# Minibinder design against hypoxanthine-guanine phosphoribosyltransferase

Target sequence: MDITPEQAALAREEADLLHSAAEIAAILDCIAAEITAELGGKNPLVLCVMTGGVIVTGHLLTRLDFPLEQDYLHATRYRGKTSGSKNITWLHKPDIPLKGRHVLLVDDILDEGYTLREIASWCREQGAASVKVAVLADKQHDRRVDGIERDFSALELVDRYVFGFGMDYKEYWRNANGIYAVKGL

Starting binder sequence: ELTEEQRQFLRYIRDNPDSLPARLYRKRQRFREKIEDMDPEQREQVMRRWDRALARVFRAELGLSDDDDR

Predicted starting complex, target first:
Amino acid sequence: MDITPEQAALAREEADLLHSAAEIAAILDCIAAEITAELGGKNPLVLCVMTGGVIVTGHLLTRLDFPLEQDYLHATRYRGKTSGSKNITWLHKPDIPLKGRHVLLVDDILDEGYTLREIASWCREQGAASVKVAVLADKQHDRRVDGIERDFSALELVDRYVFGFGMDYKEYWRNANGIYAVKGL
Amino acid sequence: ELTEEQRQFLRYIRDNPDSLPARLYRKRQRFREKIEDMDPEQREQVMRRWDRALARVFRAELGLSDDDDR
């Protein structure tokens, strides 16, 4: 359901700040150190998971002082009218071949994990030598699908409706320089 | 010998074990062990980045961070 810019502004004003820009910068530095140790000698292929991963990927990449290649992908969860199988719809697949590559997927949040699990599985089917997952945020709840986990440090978030630093509130506030929770949710 | 800031940090994380600085400090110790066999120069580089992150978040808790807009 769409909201107006004025409603978006009010939502931001009333939101609870969960993590400051300074805390986000700190965790990104830690994630970068971990990625450097794990992948720094492997010429990894870094895949930005659109749209939420854009801001995290941009901030993370400038902390990685070693050769790497980058591309992006965009997939949304398909929900058919019958539940026989779950699928994703690809809006964009990476142009750089994945065969033999050490792939790093970068996204804003690991929540239930359906789409990210299918993306990781697809990368393996394309012949990736390894697939690692970096997210800024890891939402703490019991609704996580089996078969997906983050590989690096993250901010562990309460099970609230969050936005900022890639995560949106009704298409707004991916650009907020902090992580916020919507009032009352 | 520890600096005054280092003593304050250690006291803070002892008194605030669920804080972000405390959680990152514990993860730092595990990470350092994991990379023990890394080339010493590369190891020092990645540990400097981790330690800058700890200092940044601790100073933010005190309201002293230059990078903190909030």
């Amino acid at each position: 359901m769409d909201i107006t810019p004025e409603q978006a502004a009010l939502a931001r004003e009333e939101a609870d700040l969960l993590h400051s820009a300074a805390e986000i910068a700190a965790i990104l530095d830690c994630i970068a150190a971990e990625i450097t140790a794990e992948l720094g000698g492997k010429n990894p292929l870094v895949l930005c998971v659109m749209t939420g991963g854009v801001i995290v990927t941009g901030h993370l990449l400038t902390r990685l002082d070693f050769p790497l290649e980058q591309d992006y992908l965009h997939a949304t969860r398909y929900r058919g009218k019958t539940s026989g199988s779950k699928n994703i719809t690809w809006l964009h697949k990476p142009d750089i071949p994945l065969k033999g590559r050490h792939v790093l997927l970068v996204d804003d949040i690991l929540d239930e994990g359906y789409t990210l699990r299918e993306i990781a599985s697809w990368c393996r089917e394309q012949g990736a030598a390894s697939v690692k997952v970096a997210v800024l945020a890891d939402k703490q709840h019991d609704r996580r699908v089996d078969g997906i986990e983050r590989d690096f440090s993250a901010l562990e978030l309460v099970d609230r409706y969050v936005f900022g630093f890639g995560m949106d509130y009704k298409e707004y506030w991916r650009n907020a320089n902090g992580i916020y929770a919507v009032k009352g949710l | 010998e520890l600096t005054e800031e280092q003593r304050q940090f250690l006291r803070y994380i002892r008194d605030n074990p669920d804080s972000l600085p405390a959680r990152l400090y514990r993860k730092r110790q595990r990470f350092r062990e994991k990379i023990e066999d890394m080339d010493p120069e590369q190891r020092e580089q990645v540990m400097r980045r981790w330690d800058r992150a700890l200092a940044r978040v601790f100073r933010a808790e005190l309201g002293l961070s230059d990078d903190d807009d909030r």

The site on the target, hypoxanthine-guanine phosphoribosyltransferase, comprised a helical face from A22 to E38, nearby H19 and R63, and a loop and strand from R150 to E156. The 70-residue minibinder met it with its second and third helices and the loop between them. All structures and outcomes here were computed from predicted models of the interface, and none was measured. Each variant was compared with the baseline, meaning the best design up to that point.

## The target helix and its neighboring loop

The first variant was K34→Q + M38→A + S65→G. In the starting binder, K34 only grazed target E38, the loop residue M38 rested on target A37, and S65 had no consistent partner. The variant was expected to be a weaker binder and was dropped. It could not be placed on the target with confidence. Shortening M38 may have uncovered target A37, but the effects of the three mutations could not be separated.

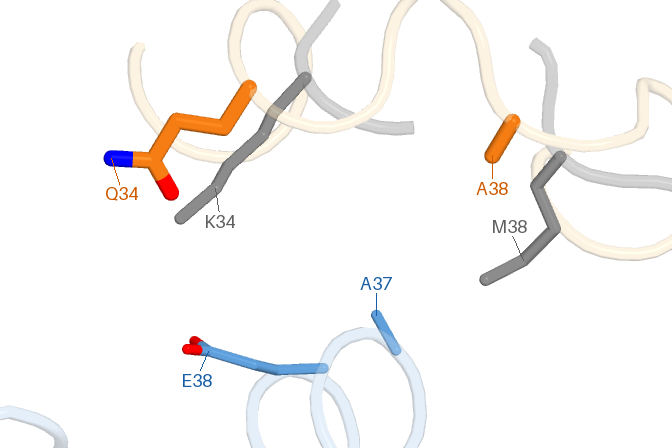
Binder mutations M38→A and K34→Q near target A37 and E38, with old side chains gray, new ones orange and target residues blue. Throughout, dashed lines are the polar contacts of just the one model drawn; the text goes by what most predictions agree on, which may be fewer bonds.

F31→M replaced a ring on the binder's second helix that lay against target A33, E34 and A37. Prediction made this a weaker binder than the baseline, with no dependable pose. Methionine is also hydrophobic, but its flexible chain probably covered this patch less well than a flat, rigid ring.

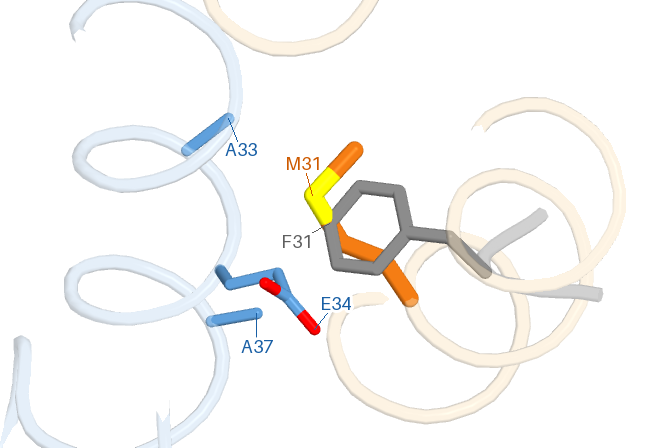
Binder F31→M with target A33, E34 and A37.

Next came K27→R + W50→F + L54→F. Binder K27 touched target S153 and sat near the like charge of target R150, W50 lay on target C30 and E34, and L54 made no lasting contact. The combination was expected to bind more weakly. R27 formed a salt bridge to target E34 and a hydrogen bond to the backbone of target S153, while F50 kept the tryptophan's partners and F54 remained uninvolved. Binder L20 traded target L155 for I27. The new salt bridge evidently did not ensure a gain, and the contacts did not show which mutation was responsible.

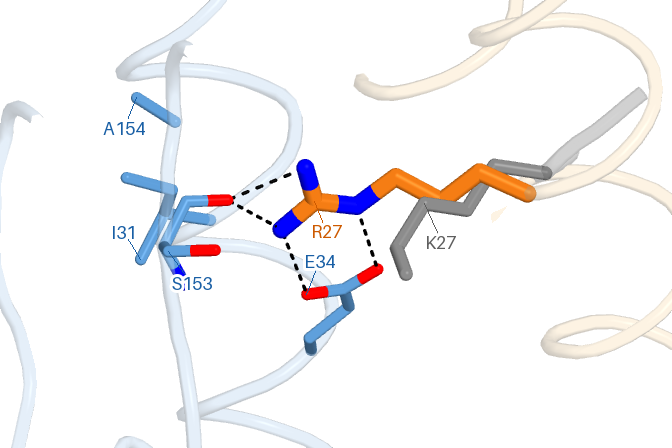
Binder K27→R with target I31, E34, S153 and A154.

L24→F enlarged a second-helix leucine that rested against target C30. A much weaker binder was expected, and the model found no reliable placement for it. The space between the helices may have been too tight for a phenyl ring.

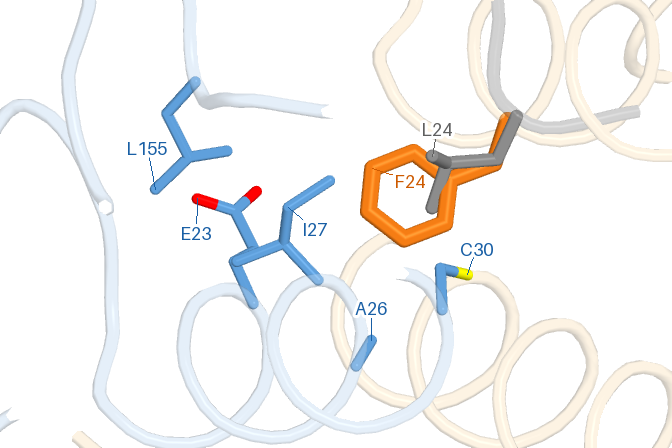
Binder L24→F, laid onto the earlier design's pose, with target E23, A26, I27, C30 and L155.

F31→Y added a hydroxyl to the ring covering target A33, E34 and A37. This variant was expected to be a far weaker binder than the baseline, and its position on the target was uncertain. The hydroxyl may have lacked room or a hydrogen-bond partner. Together with the methionine result, this suggested a preference for a ring with a nonpolar tip.

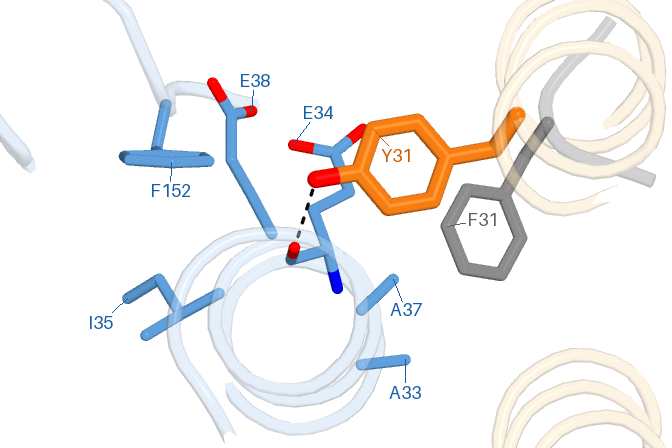
Binder F31→Y with target A33, E34, I35, A37, E38 and F152.

K27→F put an uncharged aromatic side chain where the lysine had touched target S153 and approached target R150. Expected binding fell sharply, and no trustworthy pose emerged. Although the mutation removed a like charge, a bulky ring unable to form ordinary hydrogen bonds probably suited this polar loop poorly.

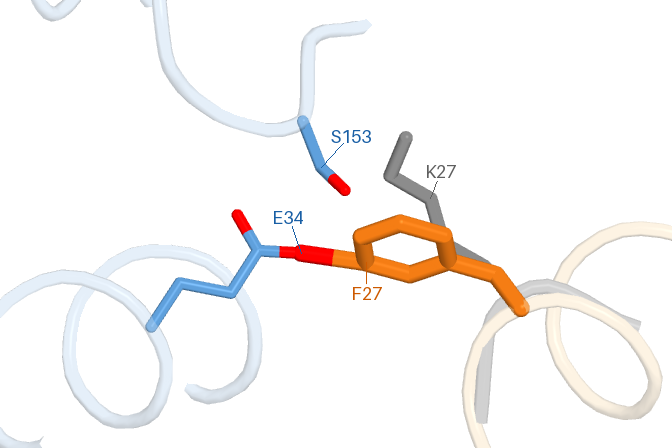
Binder K27→F with target E34 and S153.

On the binder's third helix, W50→L exchanged the tryptophan lying across target C30 and E34 for a smaller, branched side chain. The result was expected to be a much weaker binder. Its contacts could not be assigned with confidence, but leucine likely filled too little of the space that the indole had occupied.

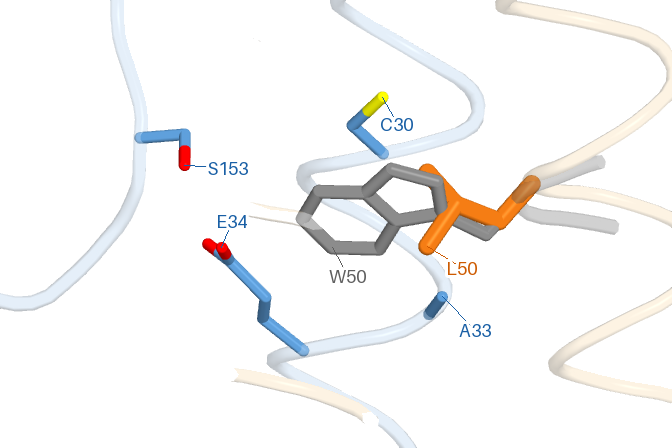
Binder W50→L with target C30, A33, E34 and S153.

## The binder's tail and the edge of the site

D68→P altered a residue near the binder's C terminus that had no regular contact with the target. Expected binding was about the same, so the starting design remained the baseline. P68 also stayed clear of the target. Proline usually disrupts a helix, but so near the end of the chain it presumably had little to disturb.

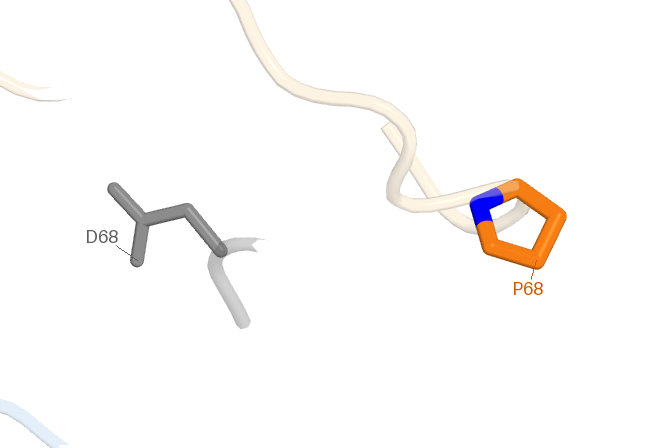
Binder D68→P, with the old binder laid onto the new pose and no target residue close enough to draw.

L20→A trimmed a second-helix side chain that touched both E23 on the target's helix and L155 on its strand. The variant was expected to be a far weaker binder and had no well-defined pose. A methyl group was probably too short to span these two parts of the target.

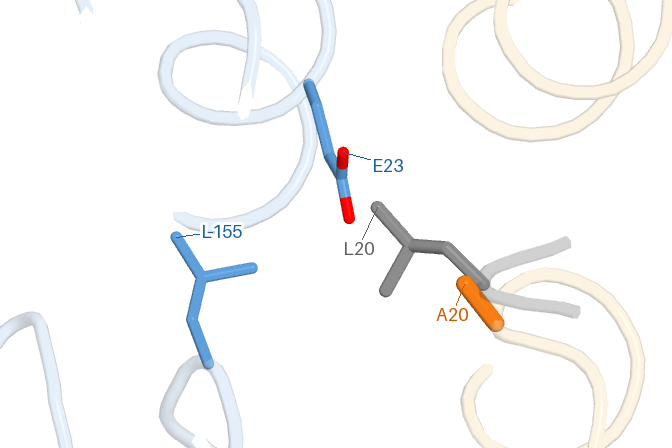
Binder L20→A with target E23 and L155.

## The target's R150 loop and the length of its helix

K27→Q placed a neutral amide where the lysine had met target S153, close to the positive charge of target R150. This was expected to be a much stronger binder, and it became the baseline. Q27 kept the contact with target S153 and formed hydrogen bonds to target R150 and the backbone of A154. Elsewhere, binder L20 reached target H19, binder K34 hydrogen-bonded to the backbone of target D151, and binder V46 met target A37. Glutamine likely relieved the repulsion while both donating and accepting hydrogen bonds, a combination that neither arginine nor phenylalanine offered.

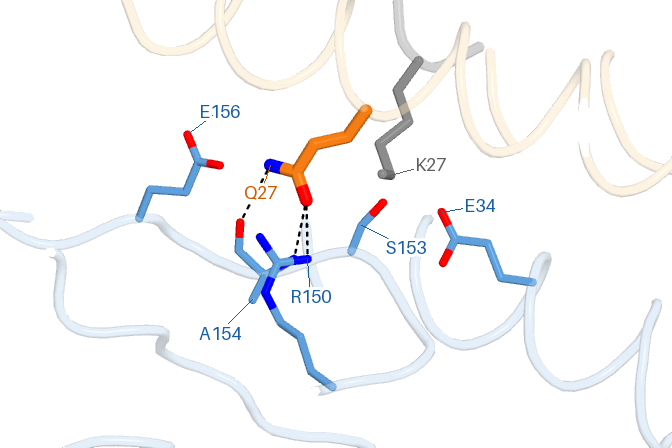
Binder K27→Q with target E34, R150, S153, A154 and E156.

M38→L + R49→W + W50→L was built on the Q27 design. There, binder M38 touched target A37, R49 lay along target A32 and A33 and hydrogen-bonded to the backbone of target R63, and W50 covered target C30 and E34, with a hydrogen bond to the latter. The prediction was for a much weaker binder with no reliable pose, and the set was discarded. W50→L had been damaging alone and might have explained the loss, so little could be concluded about the other two mutations.

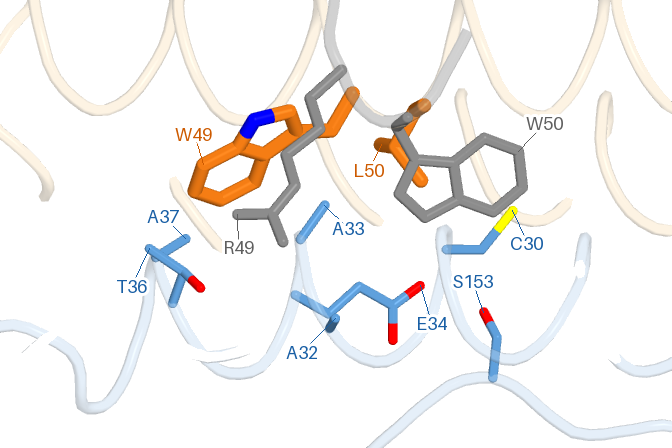
Binder R49→W and W50→L, laid onto the earlier design's pose, with target C30, A32, A33, E34, T36, A37 and S153.

A60→L lengthened a third-helix residue that had no persistent contact with the target. The variant was expected to be a stronger binder, and L60 joined Q27 in the baseline. The leucine settled against target A22 and E23, while binder L24 gained contact with target I27. The longer side chain appeared to close a gap and extend the packing toward the start of the target helix.

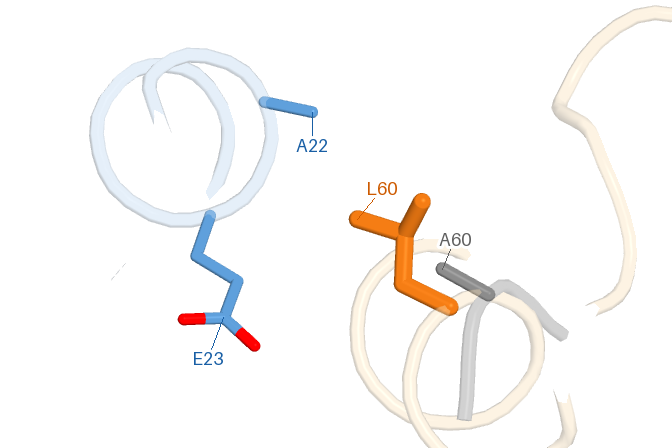
Binder A60→L with target A22 and E23.

Q27→R put a positive charge in place of the glutamine that touched target S153 and hydrogen-bonded to target R150 and the A154 backbone. A far weaker binder was expected, so Q27 stayed. The arginine again paired with target E34 and bonded to the backbone of target S153, but the glutamine's hydrogen bonds were gone. Binder L20 also lost target H19, and binder L24 lost target I27. The salt bridge apparently could not make up for losing the amide's fit to the loop and the packing nearby.

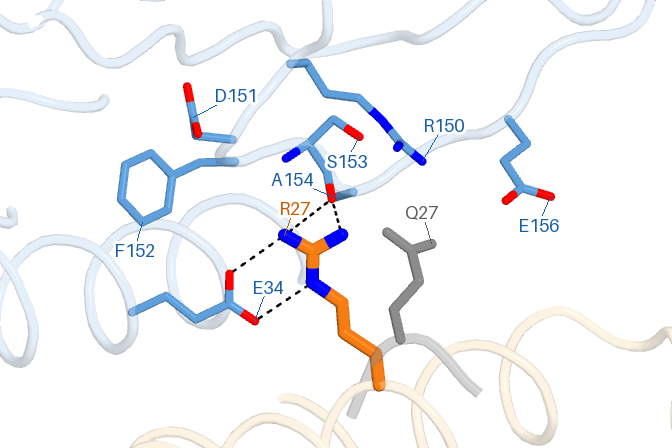
Binder Q27→R with target E34, R150, D151, F152, S153, A154 and E156.

## The C-terminal half of the target helix

K34→N shortened and neutralized a binder lysine that, in this baseline, lay against target E38, formed a salt bridge with it and hydrogen-bonded to the backbone of target D151. The variant was expected to bind more weakly and was not kept. N34 had no stable partner on the target, probably because it lacked both the reach and the charge of lysine.

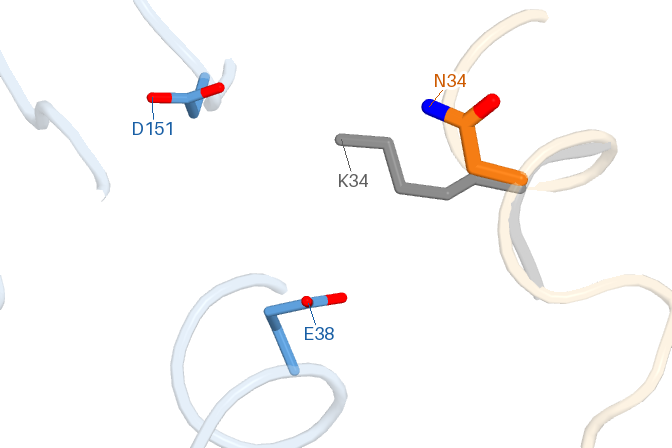
Binder K34→N with target E38 and D151.

R49→K kept the positive charge of a binder residue that ran along target A32 and A33 and bonded to the backbone of target R63. Predicted binding was essentially unchanged, and the baseline retained arginine. K49 only brushed target A33, and binder L24 lost its contact with target I27. The lost interactions may therefore have contributed little in this setting.

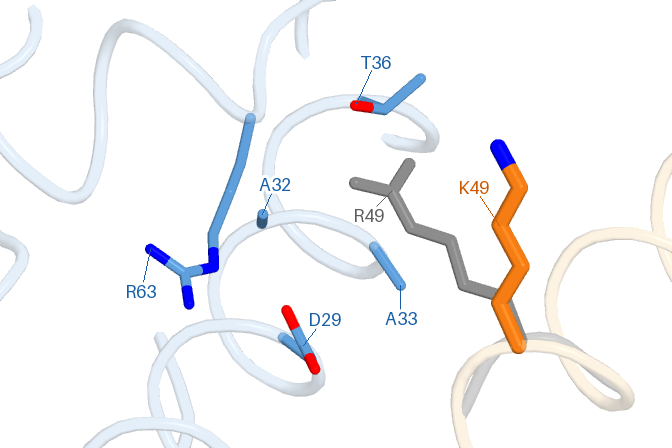
Binder R49→K with target D29, A32, A33, T36 and R63.

M38→Y + V46→Y + W50→Y placed tyrosines in the binder's loop and third helix. M38 and V46 had both touched target A37, while W50 had covered target C30 and E34 and hydrogen-bonded to E34. This variant was expected to be a stronger binder and became the baseline. Y38 stayed on target A37 and bonded to its backbone, Y46 covered target T36 and A37, and Y50 lay across target C30, A33 and E34 with a hydrogen bond to target S153. Binder R49 gained a hydrogen bond to target T36, binder A53 exchanged target A26 for D29, and binder K34 lost its packing against target E38 but kept the salt bridge. The rings plausibly covered the alanine-rich surface while hydroxyls reached polar groups at its rim, although no single tyrosine could be credited.

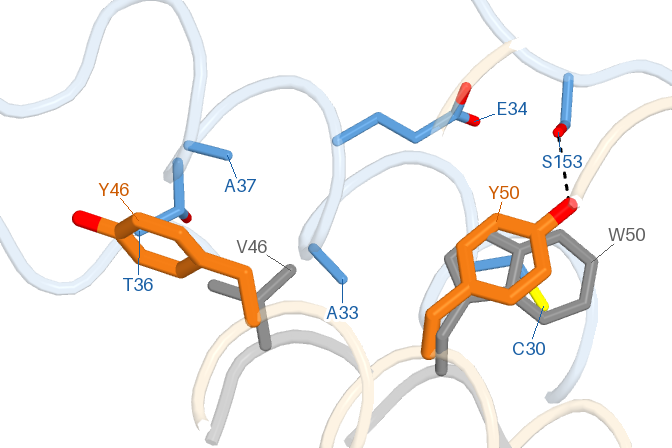
Binder W50→Y and V46→Y with target C30, A33, E34, T36, A37 and S153.

## The whole interface

The best design carried K27→Q + M38→Y + V46→Y + W50→Y + A60→L. It was expected to be a much stronger binder than the starting design, and its interface was predicted with confidence.

Best binder sequence: ELTEEQRQFLRYIRDNPDSLPARLYRQRQRFREKIEDYDPEQREQYMRRYDRALARVFRLELGLSDDDDR

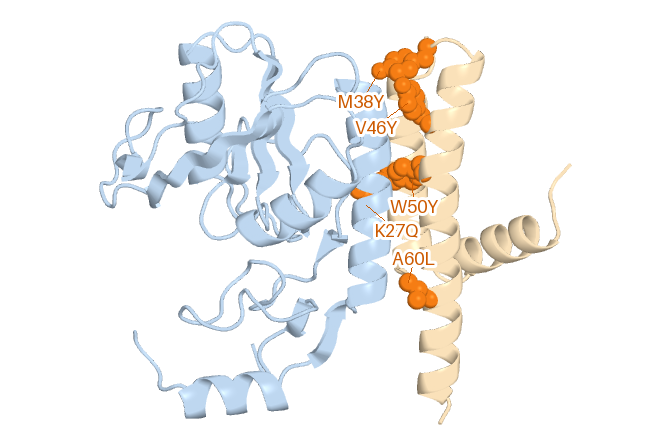
The whole final complex, with the target pale blue, the binder pale orange and the side chains that differ from the start as orange spheres.

The predictions favored continuous packing along the target helix. On the binder, that meant leucines at 20, 24 and 60 facing its N-terminal half, phenylalanine at 31 over target E34 and A37, and a large aromatic residue at 50 over target C30. Tyrosines at binder positions 38, 46 and 50 were favored as a set. Beside the target's R150 loop, the preference was for a neutral glutamine at binder position 27 and a long, positive lysine at 34 that reached target E38 and D151. Binder position 49 accepted either arginine or lysine.

The predictions disfavored shrinking binder L20 to alanine, K34 to asparagine or W50 to leucine, enlarging L24 to phenylalanine, and replacing F31 with methionine or tyrosine. At binder position 27, both a positive charge and a nonpolar ring were best avoided.